# A nanobody against a bacterial ArsR family transcriptional regulator

## The starting complex

The starting design is a 112-residue nanobody (VHH) modelled against a loop, the adjacent strands and a helix of a bacterial ArsR family transcriptional regulator. All structures and binding effects described here are computed, not measured, and may be mistaken.

Target sequence: MEFDSAISAFSALSQETRLQALRLLVKKGPGGLSAGALAEALGVSAPTMSFHLKELANAGLVLSRKTGRSVIYAADYAGVRALVDFLLADCCQGDPRLCGPYVIKEKQETAV

Starting nanobody: EVQLVESGGGLVQAGGSLRLSCVASGITISDLFLAWYRQPPGNERDWVATIYLDLTDYADSVKGRFTVSRDNAKNTLYLQMNSLEPEDTATYYCWDMRRNIWGQGTLVTVSS

Structure prediction before any mutation:
């Protein structure tokens, strides 16, 4: 993840409604929630929620899809992980107590 | 170049089963945020299922009848469709949500 992308992501999260929305979407899972469902859950208007979700999408933190006439948002888990990995990329001076469970790992590409 | 190619569509009687495949090339499928969509004749594309890692979610209309799975060794996403109904007639697409890449689709026709 590039430095400018990290700045954009943190700027998008530096707002109460956007941070709450991302946390709800992360908890919901890949199925996601509509802007209306998020607006109801967070006590904001639908237009306000849609604006915040577009800010999160532009920052690479959420993805959207159409289902019928609704737009469903889900957390971009790879984008969220990349942001955490950006913060911790140089953390491991060989001491896992500093980085904890967020140590970057190479993934196995072949699995049965 | 990243490509997704669907196959396995065909004509099936109501109550029957069919398994669709989506083969990825140019990318490793294990980390993809993937979805199945379907487009009934004369209608818009409609969400069917989503998979990220081992996390799956399904549209209510297919829950309990359709199952998404992944074979990382074959770089392939599957959609197992059981208890098929005429309303399931559609062209089925796989979609890489992060890259916004669609397959070309495979037609499923369910006759009564």
């Amino acid at each position: 993840m590039e430095f400018d992308s990290a700045i954009s992501a943190f700027s998008a999260l530096s707002q109460e409604t956007r941070l709450q929305a991302l946390r709800l979407l992360v908890k919901k899972g890949p199925g996601g929630l509509s802007a209306g469902a998020l607006a109801e859950a967070l006590g904001v208007s639908a237009p306000t929620m849609s604006f915040h979700l577009k800010e999160l999408a532009n920052a690479g933190l959420v993805l959207s899809r159409k289902t019928g006439r609704s737009v469903i948002y889900a957390a971009d888990y790879a984008g969220v992980r990349a942001l955490v990995d950006f913060l911790l990329a140089d953390c491991c001076q060989g001491d896992p107590r500093l980085c904890g469970p967020y140590v970057i790992k190479e993934k196995q590409e072949t699995a049965v | 170049e990243v490509q997704l190619v669907e196959s396995g569509g065909g004509l099936v009687q109501a109550g029957g089963s069919l398994r669709l495949s989506c083969v990825a090339s140019g990318i490793t499928i294990s980390d993809l945020f993937l979805a199945w969509y379907r487009q009934p004749p004369g209608n818009e594309r409609d969400w069917v299922a989503t998979i990220y890692l081992d996390l799956t979610d399904y549209a209510d209309s297919v829950k309990g009848r359709f199952t998404v799975s992944r074979d990382n060794a074959k770089n392939t996403l599957y959609l197992q469709m059981n208890s098929l109904e005429p309303e399931d007639t559609a062209t089925y697409y796989c979609w890489d949500m992060r890259r916004n890449i669609w397959g070309q689709g495979t037609l499923v026709t369910v006759s009564s």

Residues are numbered sequentially along each chain, without an antibody numbering scheme. Binder Phe33, in CDR1, rests against target Pro30, Leu63, Ala74 and Tyr77. In CDR2, Tyr52 meets target Tyr77, while Leu55 and Asp57 lie against the target loop at Pro30 and Gly31, respectively.

From the framework, Tyr37 hydrogen bonds to the backbone of target Lys66, and Trp47 covers target Arg65 and Thr67. In CDR3, Trp95 contacts target Arg65 and Met97 contacts target Leu63. Binder Arg98 lies along target Leu63, Asp76 and Ala78, forming a salt bridge with the aspartate.

Every substitution is in the binder. Each trial is built on, and compared with, the best design so far, called the parent.

## CDR2 and CDR3 side chains

Trial 1 introduces p.Thr56Ala in CDR2 and is predicted to be advantageous. Neither threonine nor alanine makes lasting contact with the target, so the contacts do not explain the gain. Position 56 lies between two contacting residues, and a smaller side chain might help that segment settle. Ala56 is carried forward.

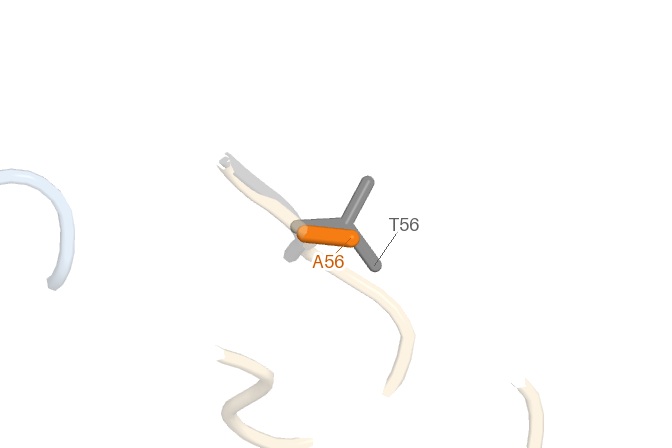
The p.Thr56Ala site, with the old binder superposed on the new pose and no target residue near enough to draw; close-ups show old side chains in gray, new ones in orange and target residues in blue. Only one of the repeated predictions is pictured each time, with dashes for its possible hydrogen bonds; the discussion ignores those that don't recur across predictions.

Trial 2 combines p.Leu55Arg in CDR2 with p.Arg98Gly in CDR3 and ranks far worse. The variant cannot be placed reliably on the target. Arginine puts a charge where leucine covered the nonpolar ring of target Pro30. Glycine has no side chain to maintain the salt bridge to target Asp76 or the contacts with Leu63 and Ala78. Either change could be responsible, and the parent is retained.

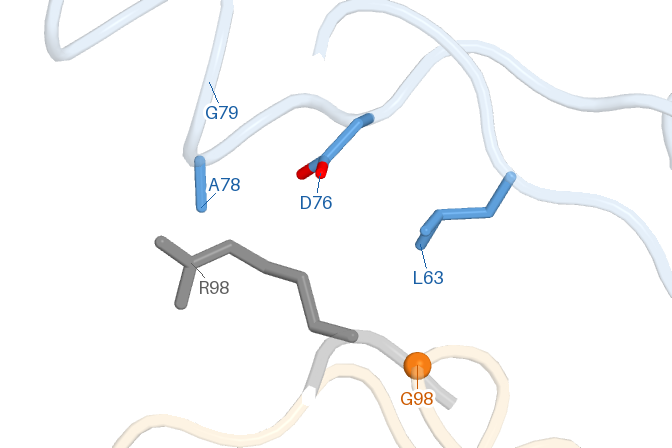
The p.Arg98Gly site with target Leu63, Asp76, Ala78 and Gly79.

In trial 3, p.Leu55Val and p.Asn100Lys together give a predicted gain. Valine preserves the contact with target Pro30 using a shorter hydrophobic side chain. In CDR3, Asn100 had no persistent partner, whereas the longer lysine hydrogen bonds to target Ser64, including its backbone.

The surrounding interface also adjusts. Binder Trp47 gains contact with target Gly31, Thr50 with target Pro30, and Tyr52 with target Ala78. Binder Arg98 no longer lies closely against target Asp76 and Ala78, although its salt bridge survives. The new hydrogen bonds are a plausible source of the gain, but neither substitution is tested alone. Both enter the parent.

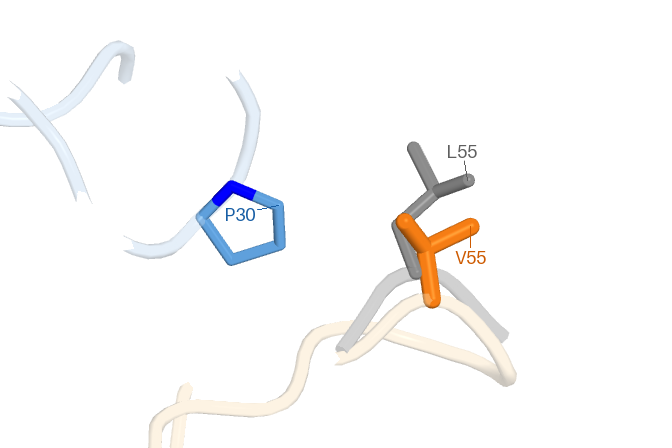
The p.Leu55Val site beside target Pro30, with the old binder superposed on the new pose.

## Contacts around target Pro30 and Tyr77

Trial 4 pairs p.Thr50Ser with p.Tyr52Phe, both in CDR2, and is predicted to be severely damaging. No dependable binding arrangement emerges, although both changes are chemically conservative. Serine lacks the methyl group of the threonine that touched target Pro30. Phenylalanine keeps the ring that met target Tyr77 and Ala78 but lacks the hydroxyl. The parent shows no hydrogen bond from Tyr52 to the target, so the size of the loss is not readily explained. The pair is discarded.

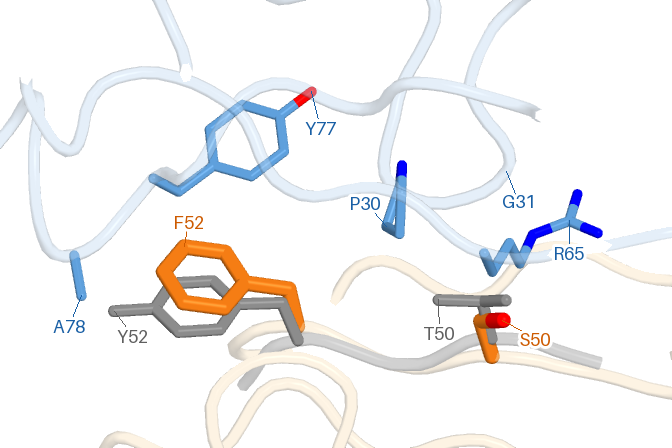
The p.Tyr52Phe and p.Thr50Ser variant superposed on the parent's pose, with target Pro30, Gly31, Arg65, Tyr77 and Ala78.

Trial 5 makes the single CDR1 substitution p.Phe33His, and the variant is expected to be a weaker binder. Phenylalanine spanned target Pro30, Leu63 and Tyr77. Histidine keeps the latter contacts, adds target Asp76 and Ala78, and hydrogen bonds to the Tyr77 backbone, but it leaves Pro30. Binder Tyr37 also gains contact with target Arg65. These additions apparently do not make up for placing a smaller, more polar ring in a largely hydrophobic patch. Phe33 stays.

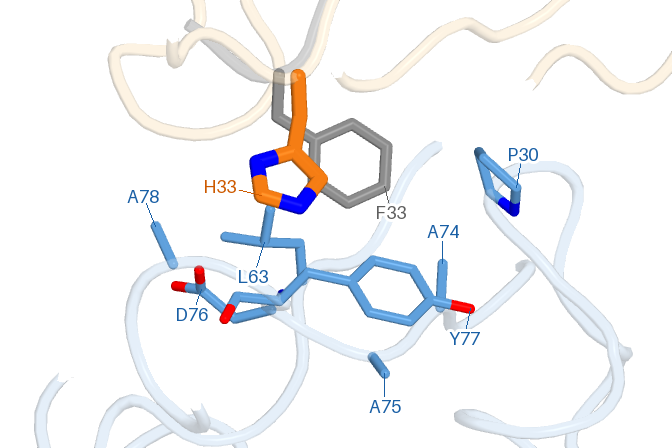
The p.Phe33His site with target Pro30, Leu63 and Ala74 through Ala78.

## CDR2 and the glycine-rich target loop

Trial 6, with p.Thr28Trp in CDR1 and p.Asp57Glu in CDR2, produces a large predicted loss. The modelled placement becomes uncertain. In the current parent, Asp57 forms a salt bridge with target Lys28, lies against target Gly31 and hydrogen bonds to that glycine's backbone. Glutamate retains the charge, but its extra methylene may spoil this close fit. Binder Thr28 had no regular contact, yet a bulky tryptophan there could disturb CDR1. Neither is kept.

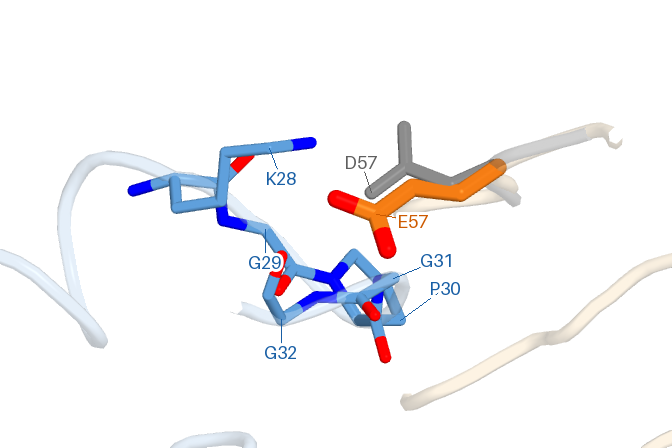
The p.Asp57Glu variant superposed on the parent's pose, with target Lys28 through Gly32.

Trial 7 applies p.Ile51Arg and p.Val55Ala within CDR2 and ranks well below the parent, without a credible bound position. Alanine offers less surface to target Pro30 than valine did. Ile51 does not engage the target, but this position commonly faces the nanobody core, where a charge would be poorly accommodated. The parent is unchanged.

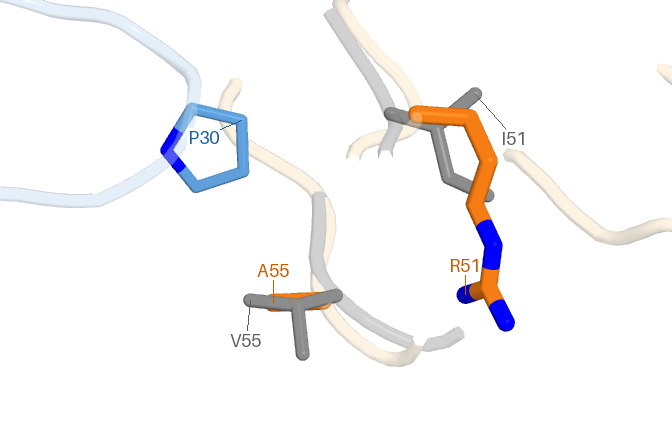
The p.Val55Ala and p.Ile51Arg variant superposed on the parent's pose, with target Pro30.

At the same positions, trial 8 tests p.Ile51Lys with p.Val55Thr and is expected to be a much weaker binder. Its position on the target is also unresolved. Threonine resembles valine in shape but presents a hydroxyl near target Pro30. This trial and the previous one both put a positive charge at 51 and reduce hydrophobicity at 55, so they cannot distinguish a disturbed fold from a poorer contact. Ile51 and Val55 remain.

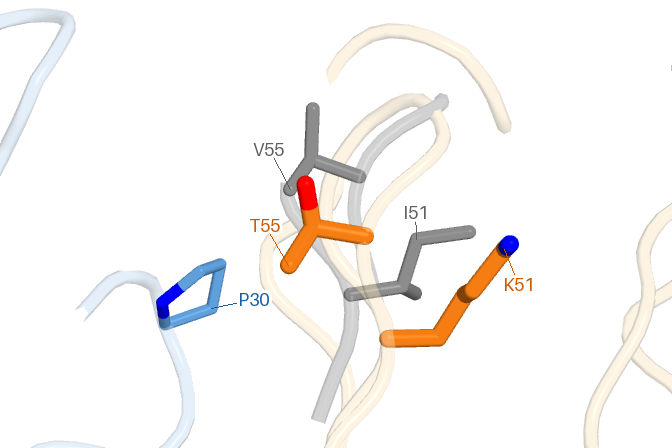
The p.Val55Thr and p.Ile51Lys sites with target Pro30.

## The target strands and the neighboring loop

Trial 9 introduces p.Met97Phe and p.Arg98Tyr into CDR3, a combination predicted to be strongly damaging. The prediction does not settle on a trustworthy complex. Flexible Met97 lay across target Leu63 and Arg65, and a rigid ring may fit that surface less well. Tyrosine might replace the contact of Arg98 with target Leu63, but it cannot form the salt bridge to target Asp76. As in trial 2, loss of this arginine accompanies a large drop, with a second substitution clouding the cause. Both changes are dropped.

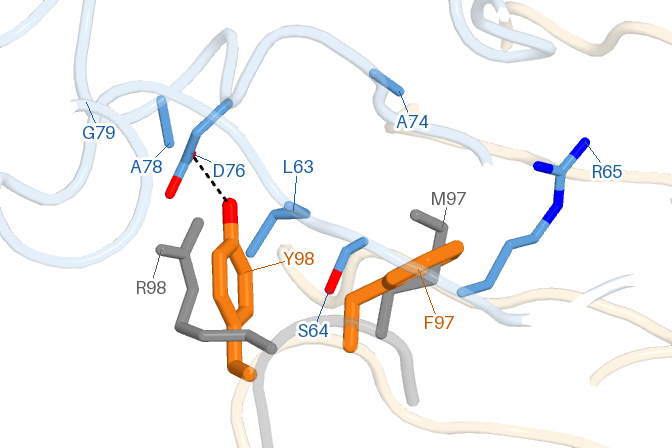
The p.Arg98Tyr and p.Met97Phe sites with target Leu63, Ser64, Arg65, Ala74, Asp76, Ala78 and Gly79.

Trial 10 combines p.Leu32Ala in CDR1 with the reversion p.Val55Leu and ranks worse. Leucine at 55 still touches target Pro30, and position 32 stays out of steady contact with either side chain. The losses appear elsewhere: binder Asp57 gives up its salt bridge to target Lys28, and Lys100 its hydrogen bond to the backbone of target Ser64. A bulkier residue at 55 or reduced support beneath CDR1 may shift the binder enough to break them. The parent stands.

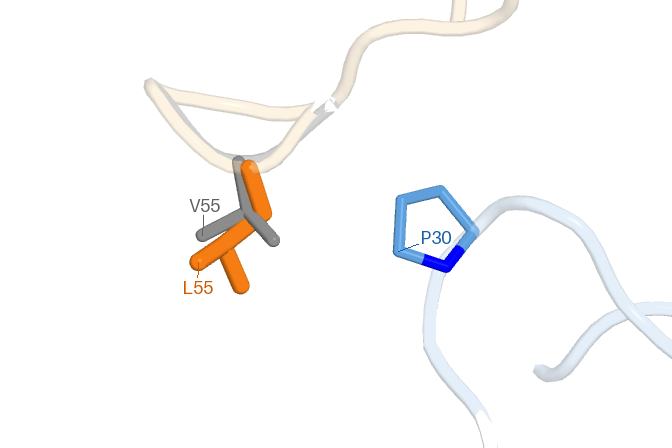
The p.Val55Leu site beside target Pro30.

In trial 11, p.Asp57Tyr alone causes a large predicted loss and leaves the docking geometry in doubt. Tyrosine removes the negative charge that paired with target Lys28 and puts a large ring where aspartate fitted against the Gly31 backbone. The site appears poorly suited to a bulky, neutral residue, and Asp57 is retained.

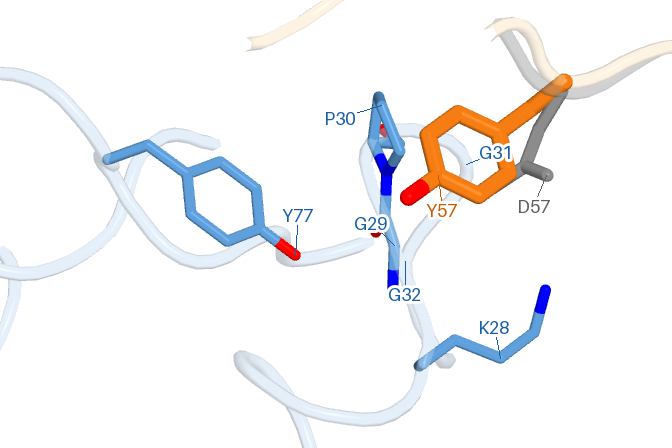
The p.Asp57Tyr variant superposed on the parent's pose, with target Lys28 through Gly32 and Tyr77.

Trial 12 brings together p.Tyr52Met and p.Asp57Met and ranks far worse, with no well-defined complex. Methionine at 52 lacks the flat aromatic surface that met target Tyr77 and Ala78. At 57 it cannot reproduce the carboxylate's interactions with target Lys28 and Gly31. The second change may suffice, given trial 11, but the contributions are not separated. Neither is adopted.

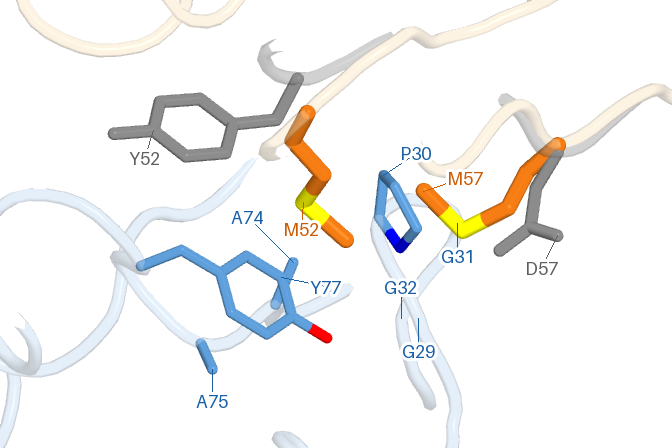
The p.Asp57Met and p.Tyr52Met variant superposed on the parent's pose, with target Gly29 through Gly32, Ala74, Ala75 and Tyr77.

## CDR1 and the helix and loop contacts

Trial 13 places p.Ile27Glu in CDR1 and is predicted to be tolerated, ranking about level with the parent. Neither side chain holds a contact with the target, which may explain why such a different chemistry has little effect. Binder Tyr52 loses its contact with target Ala78, suggesting that this contact is dispensable. With no gain, the parent keeps Ile27.

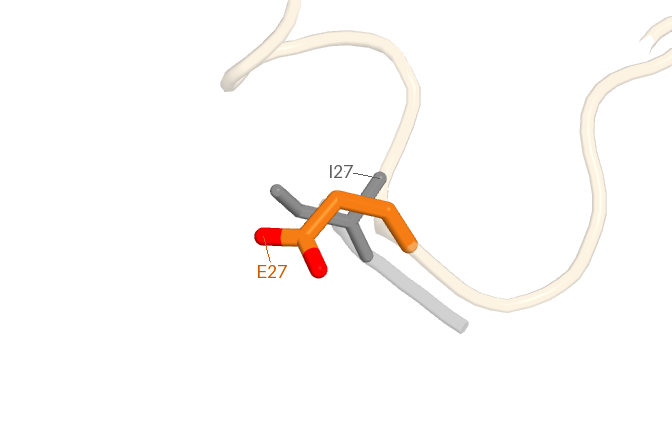
The p.Ile27Glu site, with no target residue near enough to draw.

The trial 14 variant carries p.Phe33Thr and p.Tyr52Asp and is expected to bind much more weakly. It finds no convincing position on the target. Both original rings bordered target Tyr77, with Phe33 also reaching target Pro30 and Leu63. Small polar or charged replacements would leave much of this surface uncovered, which probably contributes to the loss. The aromatic residues stay.

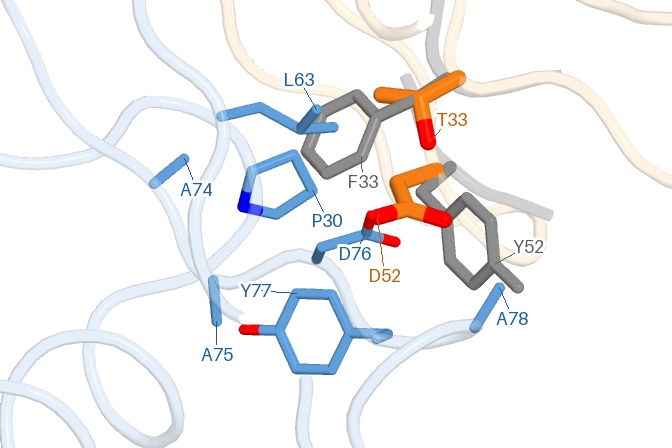
The p.Tyr52Asp and p.Phe33Thr sites with target Pro30, Leu63 and Ala74 through Ala78.

For trial 15, p.Tyr52Ser with p.Lys100Pro, the result is a large predicted loss. The bound orientation is unreliable. Serine is too short to replace the ring against target Tyr77 and Ala78. Proline cannot donate the hydrogen bonds that lysine made to target Ser64, and it may also distort CDR3. The pair is not carried forward.

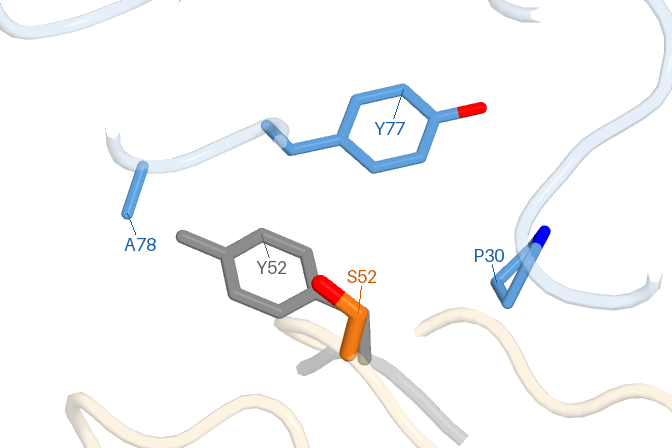
The p.Tyr52Ser site with target Pro30, Tyr77 and Ala78.

Trial 16 makes p.Asp57Gly alone and is predicted to be damaging. The complex persists, but glycine only grazes target Gly31, and both the backbone hydrogen bond and the salt bridge to target Lys28 disappear. The loss is milder than with tyrosine in trial 11. This suggests that removing aspartate's interactions has a cost, and that crowding the loop adds to it. Asp57 remains.

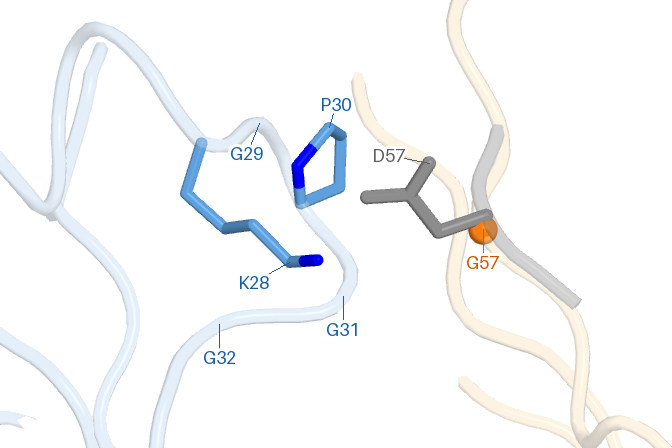
The p.Asp57Gly site with target Lys28 through Gly32.

## The interface periphery

Trial 17 joins p.Leu53Glu in CDR2 to p.Trp95Phe in CDR3 and is expected to be a stronger binder. Position 53 has no sustained target contact before or after. Trp95 only brushes target Arg65 in the parent, and phenylalanine does likewise. The contacts therefore do not account for the gain. A polar residue may suit an exposed position 53, or a smaller ring may fit better at 95. Both substitutions pass into the parent.

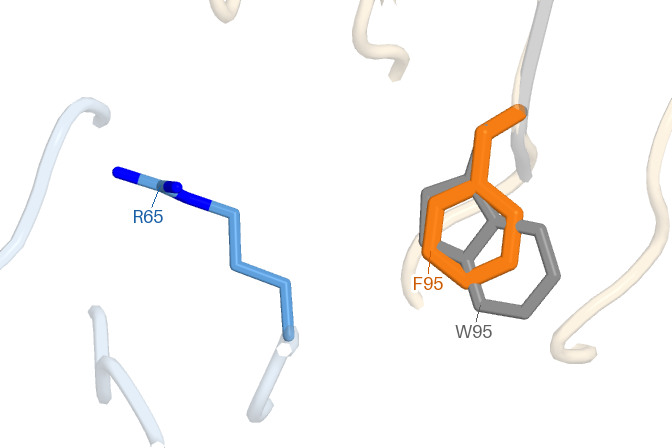
The p.Trp95Phe site beside target Arg65.

Trial 18 introduces p.Ile29Val and p.Ser30Arg in CDR1 and ranks better. Neither position engages the target directly in either design. Nearby, binder Phe33 regains the contact with target Ala74 that it had in the starting complex. The substitutions may adjust CDR1 so that this ring sits more fully in its patch, although their individual roles are unknown. Both are kept.

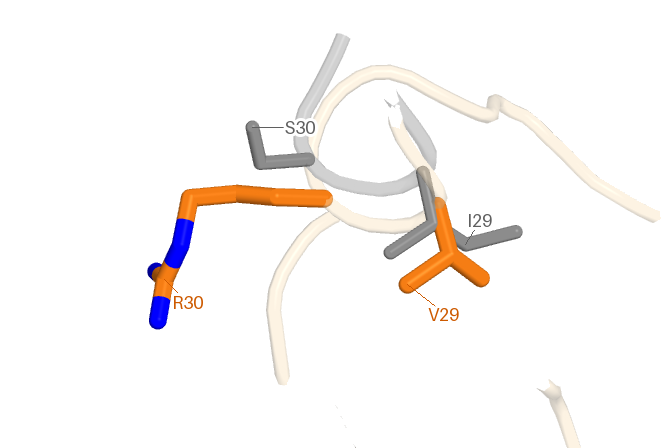
The p.Ser30Arg and p.Ile29Val sites, with no target residue near enough to draw.

## The final complex

The trial 18 design is the best overall. It ranks far better than the start, and its interface is predicted with confidence. It carries p.Ile29Val, p.Ser30Arg, p.Leu53Glu, p.Leu55Val, p.Thr56Ala, p.Trp95Phe and p.Asn100Lys.

Final nanobody: EVQLVESGGGLVQAGGSLRLSCVASGITVRDLFLAWYRQPPGNERDWVATIYEDVADYADSVKGRFTVSRDNAKNTLYLQMNSLEPEDTATYYCFDMRRKIWGQGTLVTVSS

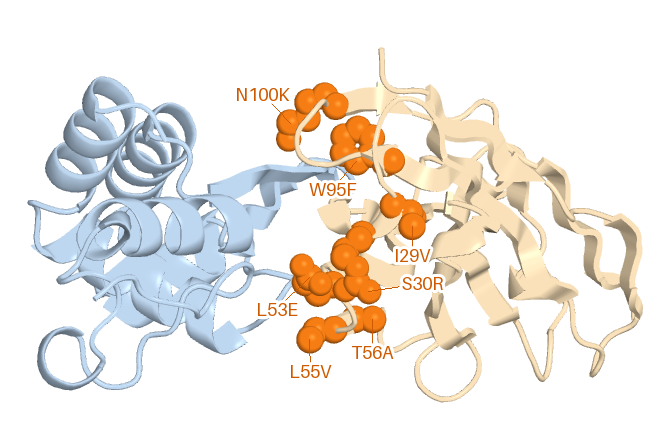
The whole final complex, with the target in pale blue, the binder in pale orange and side chains that differ from the start as orange spheres.

## What the target wants from a binder

The predictions favor hydrophobic coverage of target Pro30, Leu63, Ala74 and Tyr77. Binder Phe33 spans this patch and is preferred to the more polar histidine. Tyr52 adds a ring against target Tyr77, while the compact Thr50 and Val55 flank target Pro30. Flexible Met97 covers target Leu63 and Arg65. The framework also contributes, with Trp47 against target Gly31 and Arg65, and Tyr37 against target Arg65 and hydrogen bonded to the Lys66 backbone.

Around this patch, the predictions favor polar side chains of suitable reach. The short Asp57 hydrogen bonds to the backbone of target Gly31, although its salt bridge to target Lys28 is absent from the final model. Arg98 supplies a positive charge for target Asp76, and Lys100 reaches the backbone of target Ser64.

The clearest changes to avoid, from single substitutions, are histidine at 33 and either a bulky ring or glycine at 57. Replacing Tyr52 or Arg98, or putting a positive charge at 51, also accompanies large predicted losses, though only in combination with other changes. Positions with little or no target contact remain worth varying, since several predicted gains arise there while the central contacts are preserved.